# A nanobody against a cupin barrel, edit by edit

The surface this nanobody covers on its target, a Cupin 2 conserved barrel domain protein, is a mix of loops and strands. Two loop stretches offer glutamates and exposed prolines, with several histidines nearby.

Target sequence: MTDTDQLATRTERRRLDDLEETPHAHVFDGEPRTVRLELAAGEGVPAHRHPERTIVCHVLKGTLEIRLGDEEYVLEAGELLKFDGRQEIAPEARTDATALLVLAPRADD

Starting nanobody: QVQLQESGGGLVQAGGSLRLSCAASGSTISVNSMTWYRQAPGKQREWVATMWPLGRKKYASSVEGRFTLSRDNAKNTVYLQMNSLKPEDTAVYYCNLWIPLDEYWGQGTQVTVSS

This is the structural model for those sequences.
Amino acid sequence: MTDTDQLATRTERRRLDDLEETPHAHVFDGEPRTVRLELAAGEGVPAHRHPERTIVCHVLKGTLEIRLGDEEYVLEAGELLKFDGRQEIAPEARTDATALLVLAPRADD
Amino acid sequence: QVQLQESGGGLVQAGGSLRLSCAASGSTISVNSMTWYRQAPGKQREWVATMWPLGRKKYASSVEGRFTLSRDNAKNTVYLQMNSLKPEDTAVYYCNLWIPLDEYWGQGTQVTVSS
């Protein structure tokens, strides 16, 4: 007999540099959805939305431009951006870039 | 609605070749990264190769030098040319279009490589 309150979700550990999957590497199973985004200079992700998510983007290497609706944000390595997934999102790498994305379920306000 | 259909699998002897196709509808492949994965019975899904919209290509270390990506934008189709096949390449091969949280997968095509 298994009691789910006693079975915490399994702790997972990953080294990002070991992941071969690209451009979007699934870092962990399940929630919170955690993705390594890897783009060469001039590459992007087509405009899209994540209406049930709040997203944190942490640029690990290079320079990533993120268009959010009519606004643009240029992120250098070390910078983070938190944004609402209900708006149109279009990332594009200005240089070869790597970012970690955490896509958390939106909390009801 | 986006749909992906893989084809071109089959039974082939080791050292042989196959070409897989992934035909897309409901989305244009030339503006999205298209990815091949494979899954053998009892194993986790394995990333195989990715083609970017501008034509950049990357391959898993296990297949580099043997597999080659190409595409035909007029047919909205990506191809995976698989040469020098080994029994270890036996798997169901899936194509995938990934927009974060919205993944579109084909139903898969079986590749079986006999020794």

Numbering is sequential along each chain, with no antibody scheme applied. At the start, the nanobody's framework and CDR2 cover the target's E20–P23 loop, and CDR2 also reaches target E43. CDR1 meets target P23, while CDR3 lies against target H24, H26, H48 and H50.

All structures and binding effects here are computed estimates that experiments would have to confirm. Every edit is to the nanobody, and each mutant is compared with the parent sequence, meaning the best design up to that point.

## CDR1 and the target's prolines

What does N32I do in CDR1? Predicted binding is essentially unchanged, so the parent sequence stays. The asparagine only grazes target P46, and so does isoleucine, leaving its hydrophobic side chain little to bury.

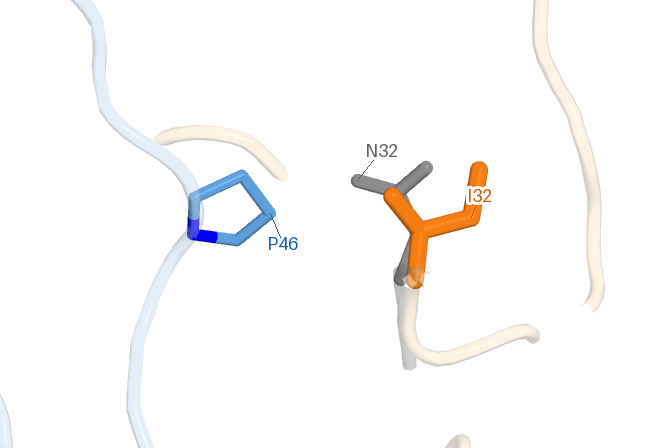
N32I beside target P46, with the old side chain in gray, the new one in orange and the target's residues in blue. Each close-up shows one of several predicted models, with close polar atoms joined by dashes; only those that persist from model to model count as bonds in the text.

How does V31I fare next door? It is level with the parent sequence by the score and is not kept. Despite its extra carbon, isoleucine brushes target P46 as lightly as valine does.

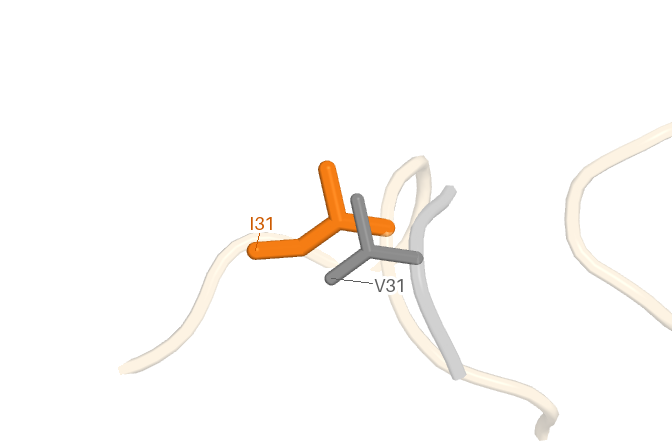
V31I, with no target residue close enough to be drawn.

What about S33F/I99H, in CDR1 and CDR3? The pair is predicted to improve binding and becomes the parent sequence. Serine touches only target P23, whereas phenylalanine spreads across P23, H24, V45 and P46, a largely nonpolar patch well suited to a flat ring. Histidine, like the isoleucine it replaces, rests on target H48. Nanobody P53 and E103 gain packing on target P46 and H26 respectively, while nanobody L101 leaves target R33. The ring is the likelier contributor, though neither edit is tested alone.

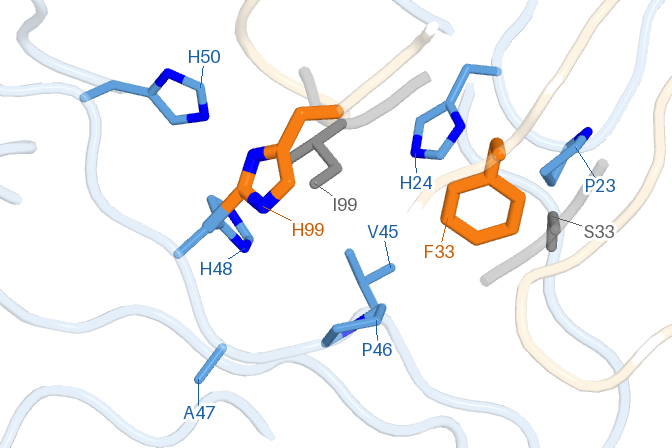
S33F/I99H with target P23, H24, V45, P46, H48 and H50.

## CDR3 along the histidines

How does V31T/W98M compare? Predicted binding hardly moves, and neither edit is kept. Threonine gives up CDR1's faint touch on target P46. In CDR3, methionine still lies against target H24 but loses tryptophan's hydrogen bond to it and its packing on H26. Nanobody L101 picks up target H24, and F33 slips off target V45. The contacts do not clearly explain why these losses cost so little.

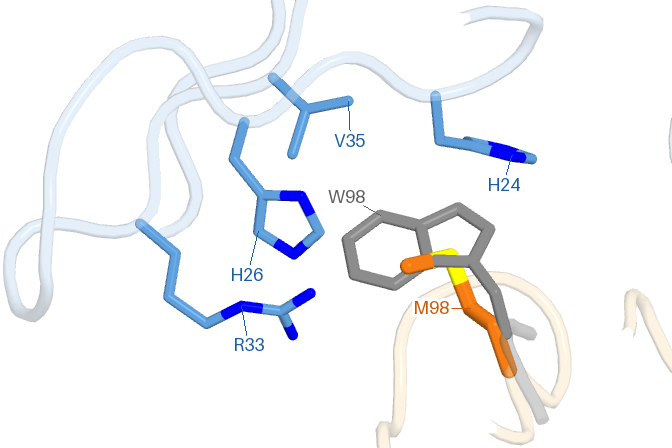
W98M with target H24, H26, R33 and V35.

Does D102E, a longer acid in CDR3, make a difference? The score is about the same, so aspartate stays. Both side chains lie against target H50, but only aspartate hydrogen-bonds to it, suggesting that this bond is dispensable here.

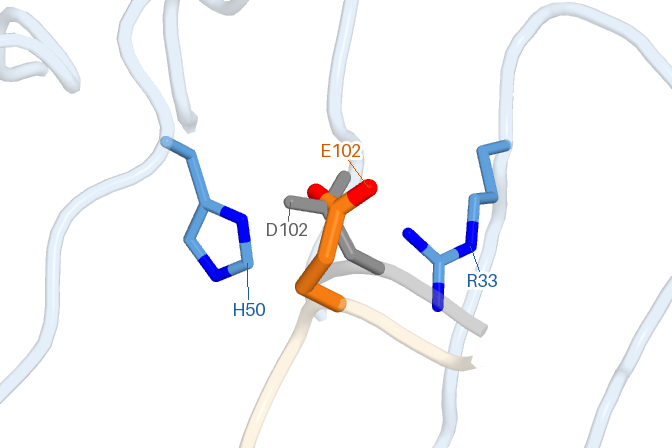
D102E with target R33 and H50.

What happens with F33R/D102L? It is far inferior by the score and is dropped. No reliable bound arrangement emerges, so there are no new contacts to read. Arginine would bring a charge to the patch of target P23, H24, V45 and P46, and leucine cannot make aspartate's hydrogen bond to target H50. Since D102E loses that bond harmlessly, arginine is the stronger suspect.

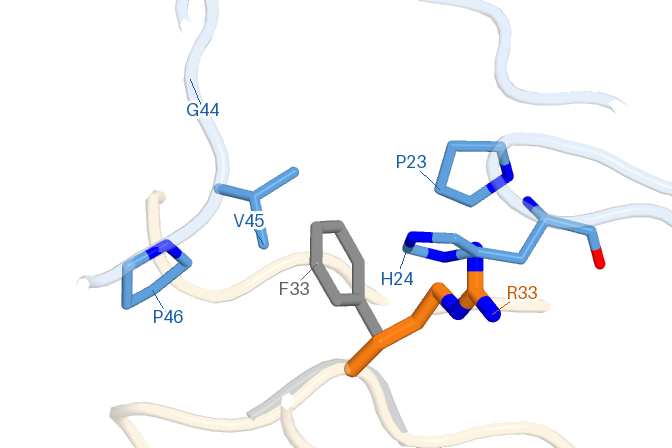
F33R laid onto the earlier design's pose, with target P23, H24, V45 and P46.

## CDR2 and its neighbors along the E20–P23 loop

What does W52Y/L54S do in CDR2? Predicted binding is stronger, and both edits join the parent sequence. Tryptophan lies against target T22 and P23; tyrosine keeps a ring on P23, hydrogen-bonds to T22 and contacts E43. Serine skims target E43, where leucine has no lasting contact. Nanobody W98 gains target H48, while P53 and E103 lose their packing on target P46 and H26. A ring with a polar tip plausibly suits this mixed surface, although serine may also contribute.

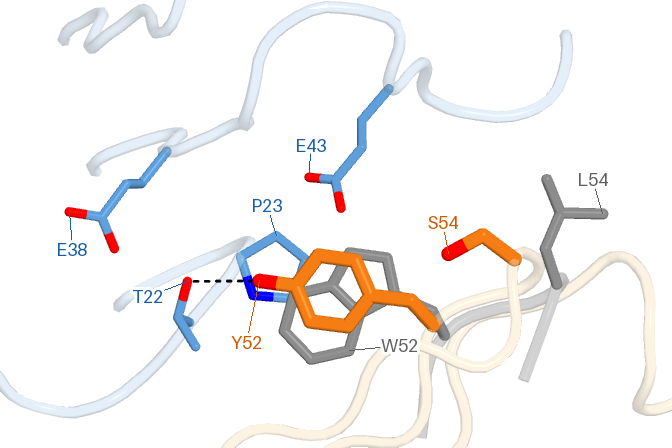
W52Y/L54S with target T22, P23, E38 and E43.

And Y52M/L101S, spanning CDR2 and CDR3? This pair is predicted to impair binding and is set aside. Methionine holds on to target P23 but loses the T22 hydrogen bond and the E43 contact. Position 101 is only loosely engaged either way: leucine grazes target R49 and P51, and serine grazes R33, R49 and H50. Nanobody W98 also leaves target H48. The missing tyrosine offers the clearer explanation, though the edits are not separated.

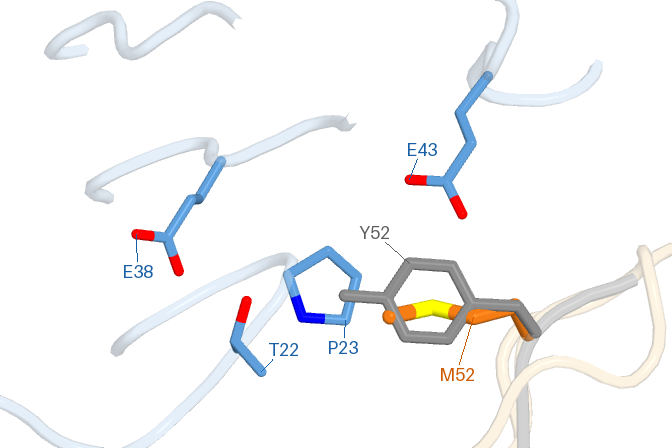
Y52M with target T22, P23, E38 and E43.

Where does F33M/Y59D land? Predicted binding is much weaker, so the parent sequence stands. Methionine reaches target P23 and V45 but misses H24 and P46. Nanobody T50 also loses target P23, though L101 gains target R53. In CDR2, position 59 just brushes target E20 before and after, but now puts an acid near an acid. Reduced coverage and charge repulsion could both be at work.

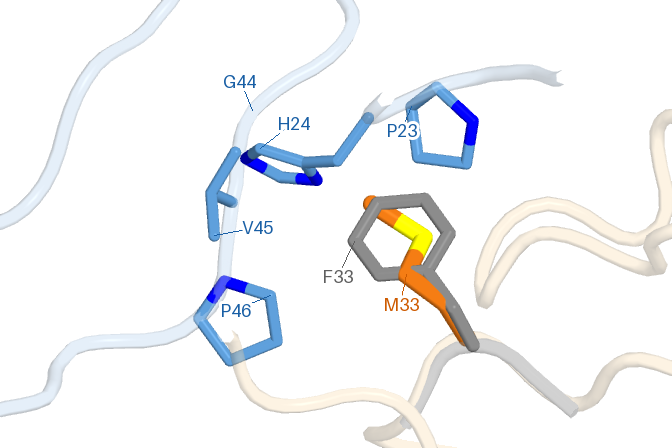
F33M with target P23, H24, V45 and P46.

## The CDR3 turn and the surfaces around it

What comes of P100G in CDR3? It is superior by the score and is carried forward. Proline leans on target H48, whereas glycine makes a backbone hydrogen bond to target H24. Nanobody Y37 gains target H26, and W98 gains target H26 and V35 while leaving H48; F33 loses target P46. This lone edit earns the credit. Glycine offers flexibility and the backbone NH that proline lacks, which probably lets the loop settle toward the target's strands.

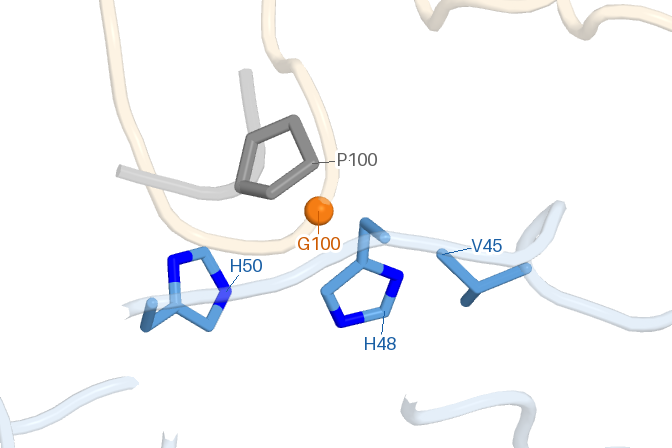
P100G, with the old binder laid onto the new pose, near target V45, H48 and H50.

How does Y52N/G100L perform? Predicted binding is weaker, and the pair is discarded. Asparagine hydrogen-bonds to target E43 but gives up tyrosine's contact with P23. Leucine keeps the backbone bond to target H24 and adds packing on V45, H48, H50, I89 and P91. Nanobody F33, W47 and D102 gain contacts too. These additions do not explain the decline; the lost ring on P23 or strain from fitting leucine might.

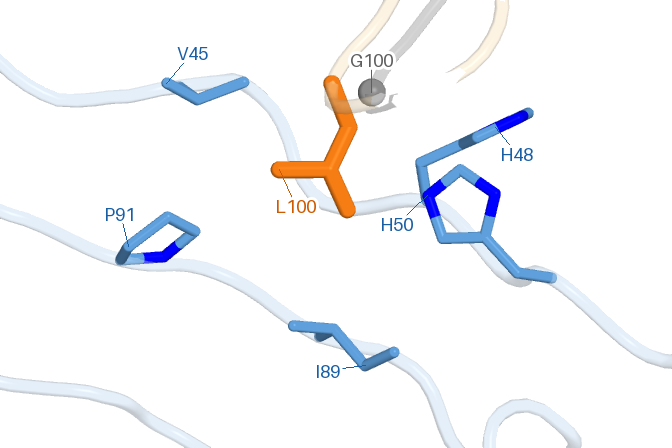
G100L with target V45, H48, H50, I89 and P91.

What is the effect of F33V/R56L? The mutant is inferior by the score and goes no further. Valine retains target P23 and H24 but falls short of V45. In CDR2, leucine loses arginine's salt bridge to target E43, and Y52 leaves that glutamate too. Nanobody L101 trades target H50 and L103 for H24, while W105 gains target H26. Either the smaller side chain at 33 or the lost charge pair could account for the result.

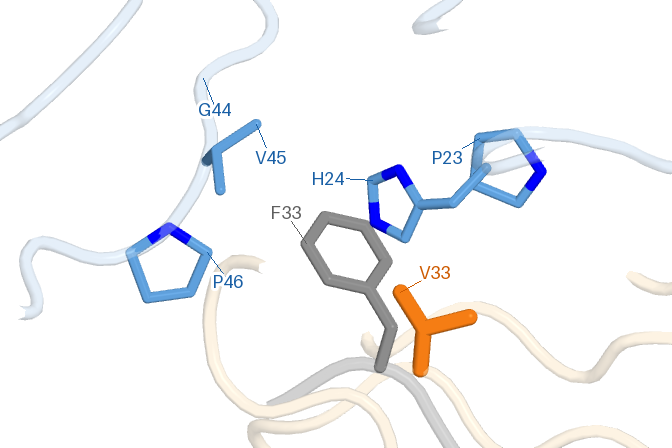
F33V with target P23, H24, V45 and P46.

What about G100T/E103Q, both in CDR3? They are predicted to impair binding and are not adopted. Threonine rests on target H48 without glycine's backbone bond to H24. Neutral glutamine keeps a hydrogen bond to target H26 but loses glutamate's packing there and its salt bridge to target R33. Nanobody F33, Y37 and W98 lose target H24, H26 and V35 respectively, suggesting a looser fit along the strands that either edit could cause.

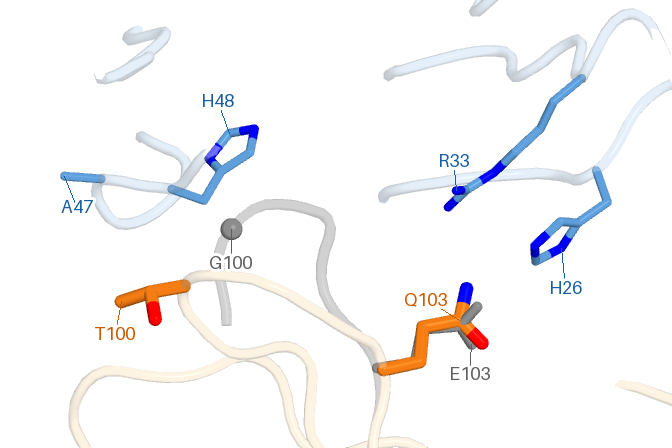
G100T/E103Q, with the old binder laid onto the new pose, near target H26, R33, A47 and H48.

How does Y59K/G100I turn out? Predicted binding weakens, leaving the parent sequence in place. Lysine, despite its complementary charge, only grazes target E20, as tyrosine does. Isoleucine loses the bond to target H24 and finds no stable contact. Nanobody F33 and T50 gain target P46 and T22, but Y37 leaves target H26, and the nanobody's L101 leaves the target's L101 and L103. Isoleucine, like threonine, branches close to the backbone and may distort the turn.

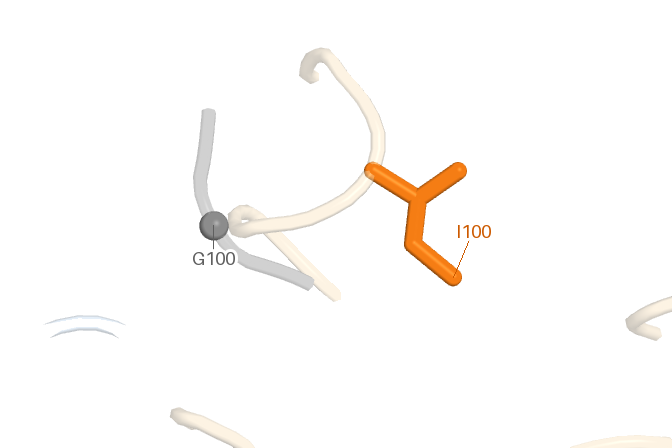
G100I, with the old binder laid onto the new pose and no target residue close enough to be drawn.

What follows from F33Q/L101V? By the score it is far inferior, and it is rejected. Glutamine touches target P23 and hydrogen-bonds to H24, but lacks the ring's packing on H24 and V45. Valine preserves leucine's backbone bonds to target R33 and H50 and its packing on V35, H50 and L103, yet no longer reaches target L101. Both edits shed nonpolar contact, a plausible cause of the drop.

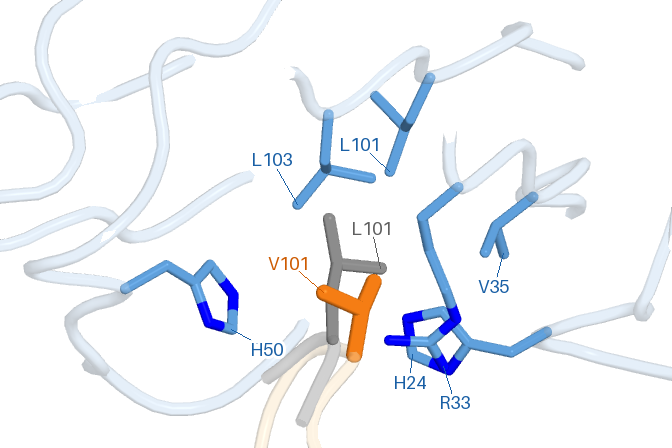
Nanobody L101V with target H24, R33, V35, H50, L101 and L103.

What does G100A do alone? Predicted binding stays about the same, and glycine is retained. Alanine keeps the backbone bond to target H24 and adds packing on H48, to which nanobody D102 now hydrogen-bonds. The turn apparently has room for a methyl group but gains little from it.

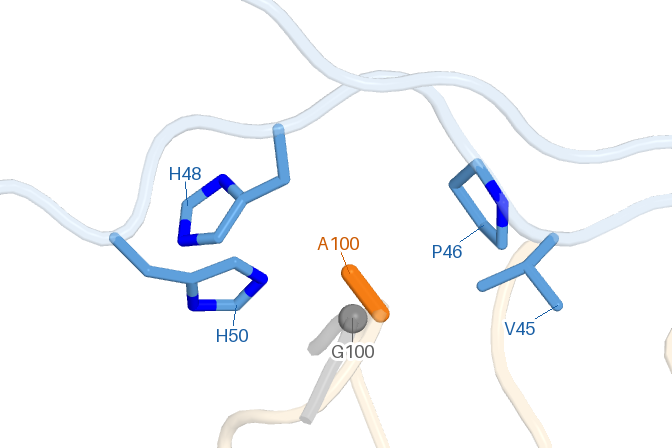
G100A with target V45, P46, H48 and H50.

## Around target P23 and E43

How does T50S/R56A fare in CDR2? It is predicted to impair binding and is not kept. Serine maintains the hydrogen bond to target T22's backbone but, without threonine's methyl group, loses P23. Alanine forfeits arginine's packing and salt bridge with target E43. Nanobody W47 gains a bond to the T22 backbone, evidently too little to compensate. Either loss could matter.

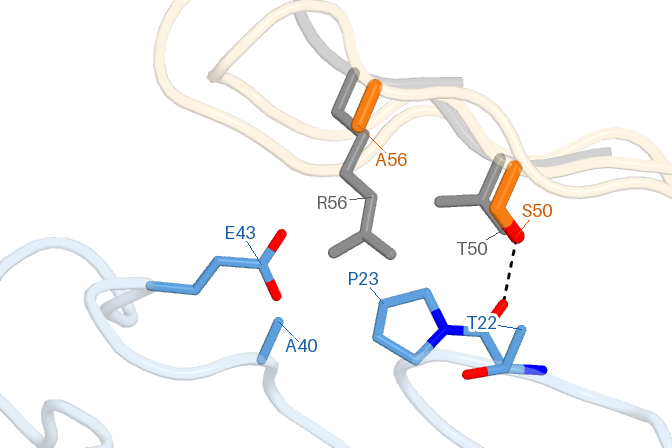
T50S/R56A with target T22, P23, A40 and E43.

What about Y52H/G100R? Predicted binding is far weaker, so the parent sequence is unchanged. Histidine hydrogen-bonds to target T22 and E43 but loses P23. Arginine gives up the backbone bond to target H24 and merely skims P46 through R49. Nanobody L101 gains target R49, while F33, Y37 and T50 lose target H24, H26 and P23 respectively. The new polar bonds seem a poor exchange for so much packing.

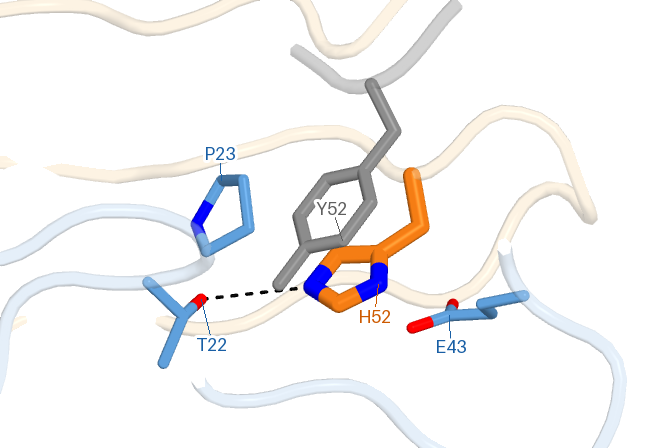
Y52H with target T22, P23 and E43.

And what does F33R/Y52W give? It is far inferior by the score and is dropped. With no trustworthy pose, nothing can be seen to replace phenylalanine on target P23, H24 and V45, or tyrosine on P23 and E43. Tryptophan at 52 is tolerated in earlier parents, while both mutants carrying F33R lack a reliable pose, which points toward the arginine.

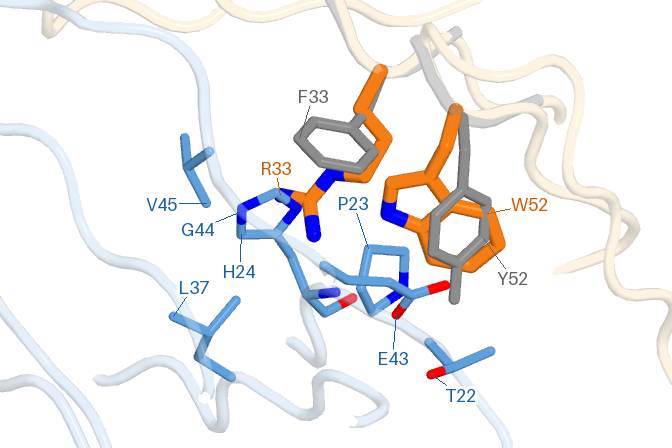
F33R/Y52W laid onto the earlier design's pose, with target T22, P23, H24, E43 and V45.

## What this target wants from a binder

The best design carries S33F/W52Y/L54S/I99H/P100G. It is far superior to the start by the score, and its interface is predicted with confidence.

Final nanobody: QVQLQESGGGLVQAGGSLRLSCAASGSTISVNFMTWYRQAPGKQREWVATMYPSGRKKYASSVEGRFTLSRDNAKNTVYLQMNSLKPEDTAVYYCNLWHGLDEYWGQGTQVTVSS

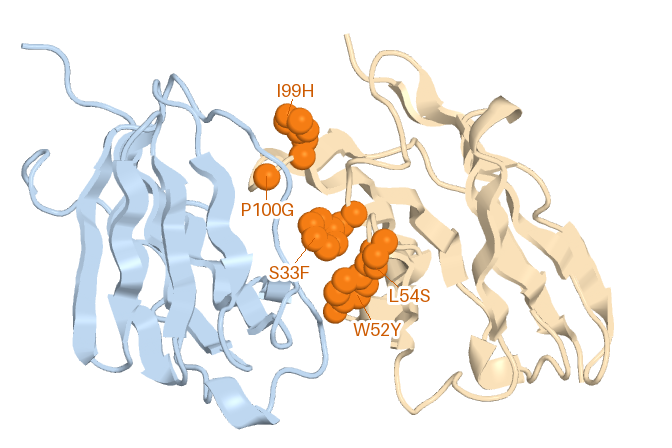
The final complex, with the target in pale blue, the nanobody in pale orange and side chains that differ from the start as orange spheres.

The predictions favor aromatic rings around target P23: phenylalanine at nanobody position 33, extending to target H24 and V45, and tyrosine at 52, extending to E43. Nearby, they favor keeping nanobody T50 on target T22 and P23, and R56 paired with target E43. Framework residues Y37, W47 and S61 hold the target's E20–T22 stretch, though they are never varied.

In CDR3, the predictions favor glycine or alanine at 100, whose backbone can bond to target H24. Leucine at 101 fits among target V35, L101 and L103, and glutamate at 103 pairs with target R33. Nanobody W98, H99 and D102 line the target's histidines, with some latitude seen at 98 and 102. The edits tried at 31 and 32 make little difference.

The predictions argue against losing the ring at 33, especially for arginine, against bulky or branched residues at 100, and against removing either salt bridge. Most of these warnings come from paired edits, so the share of each position remains an inference.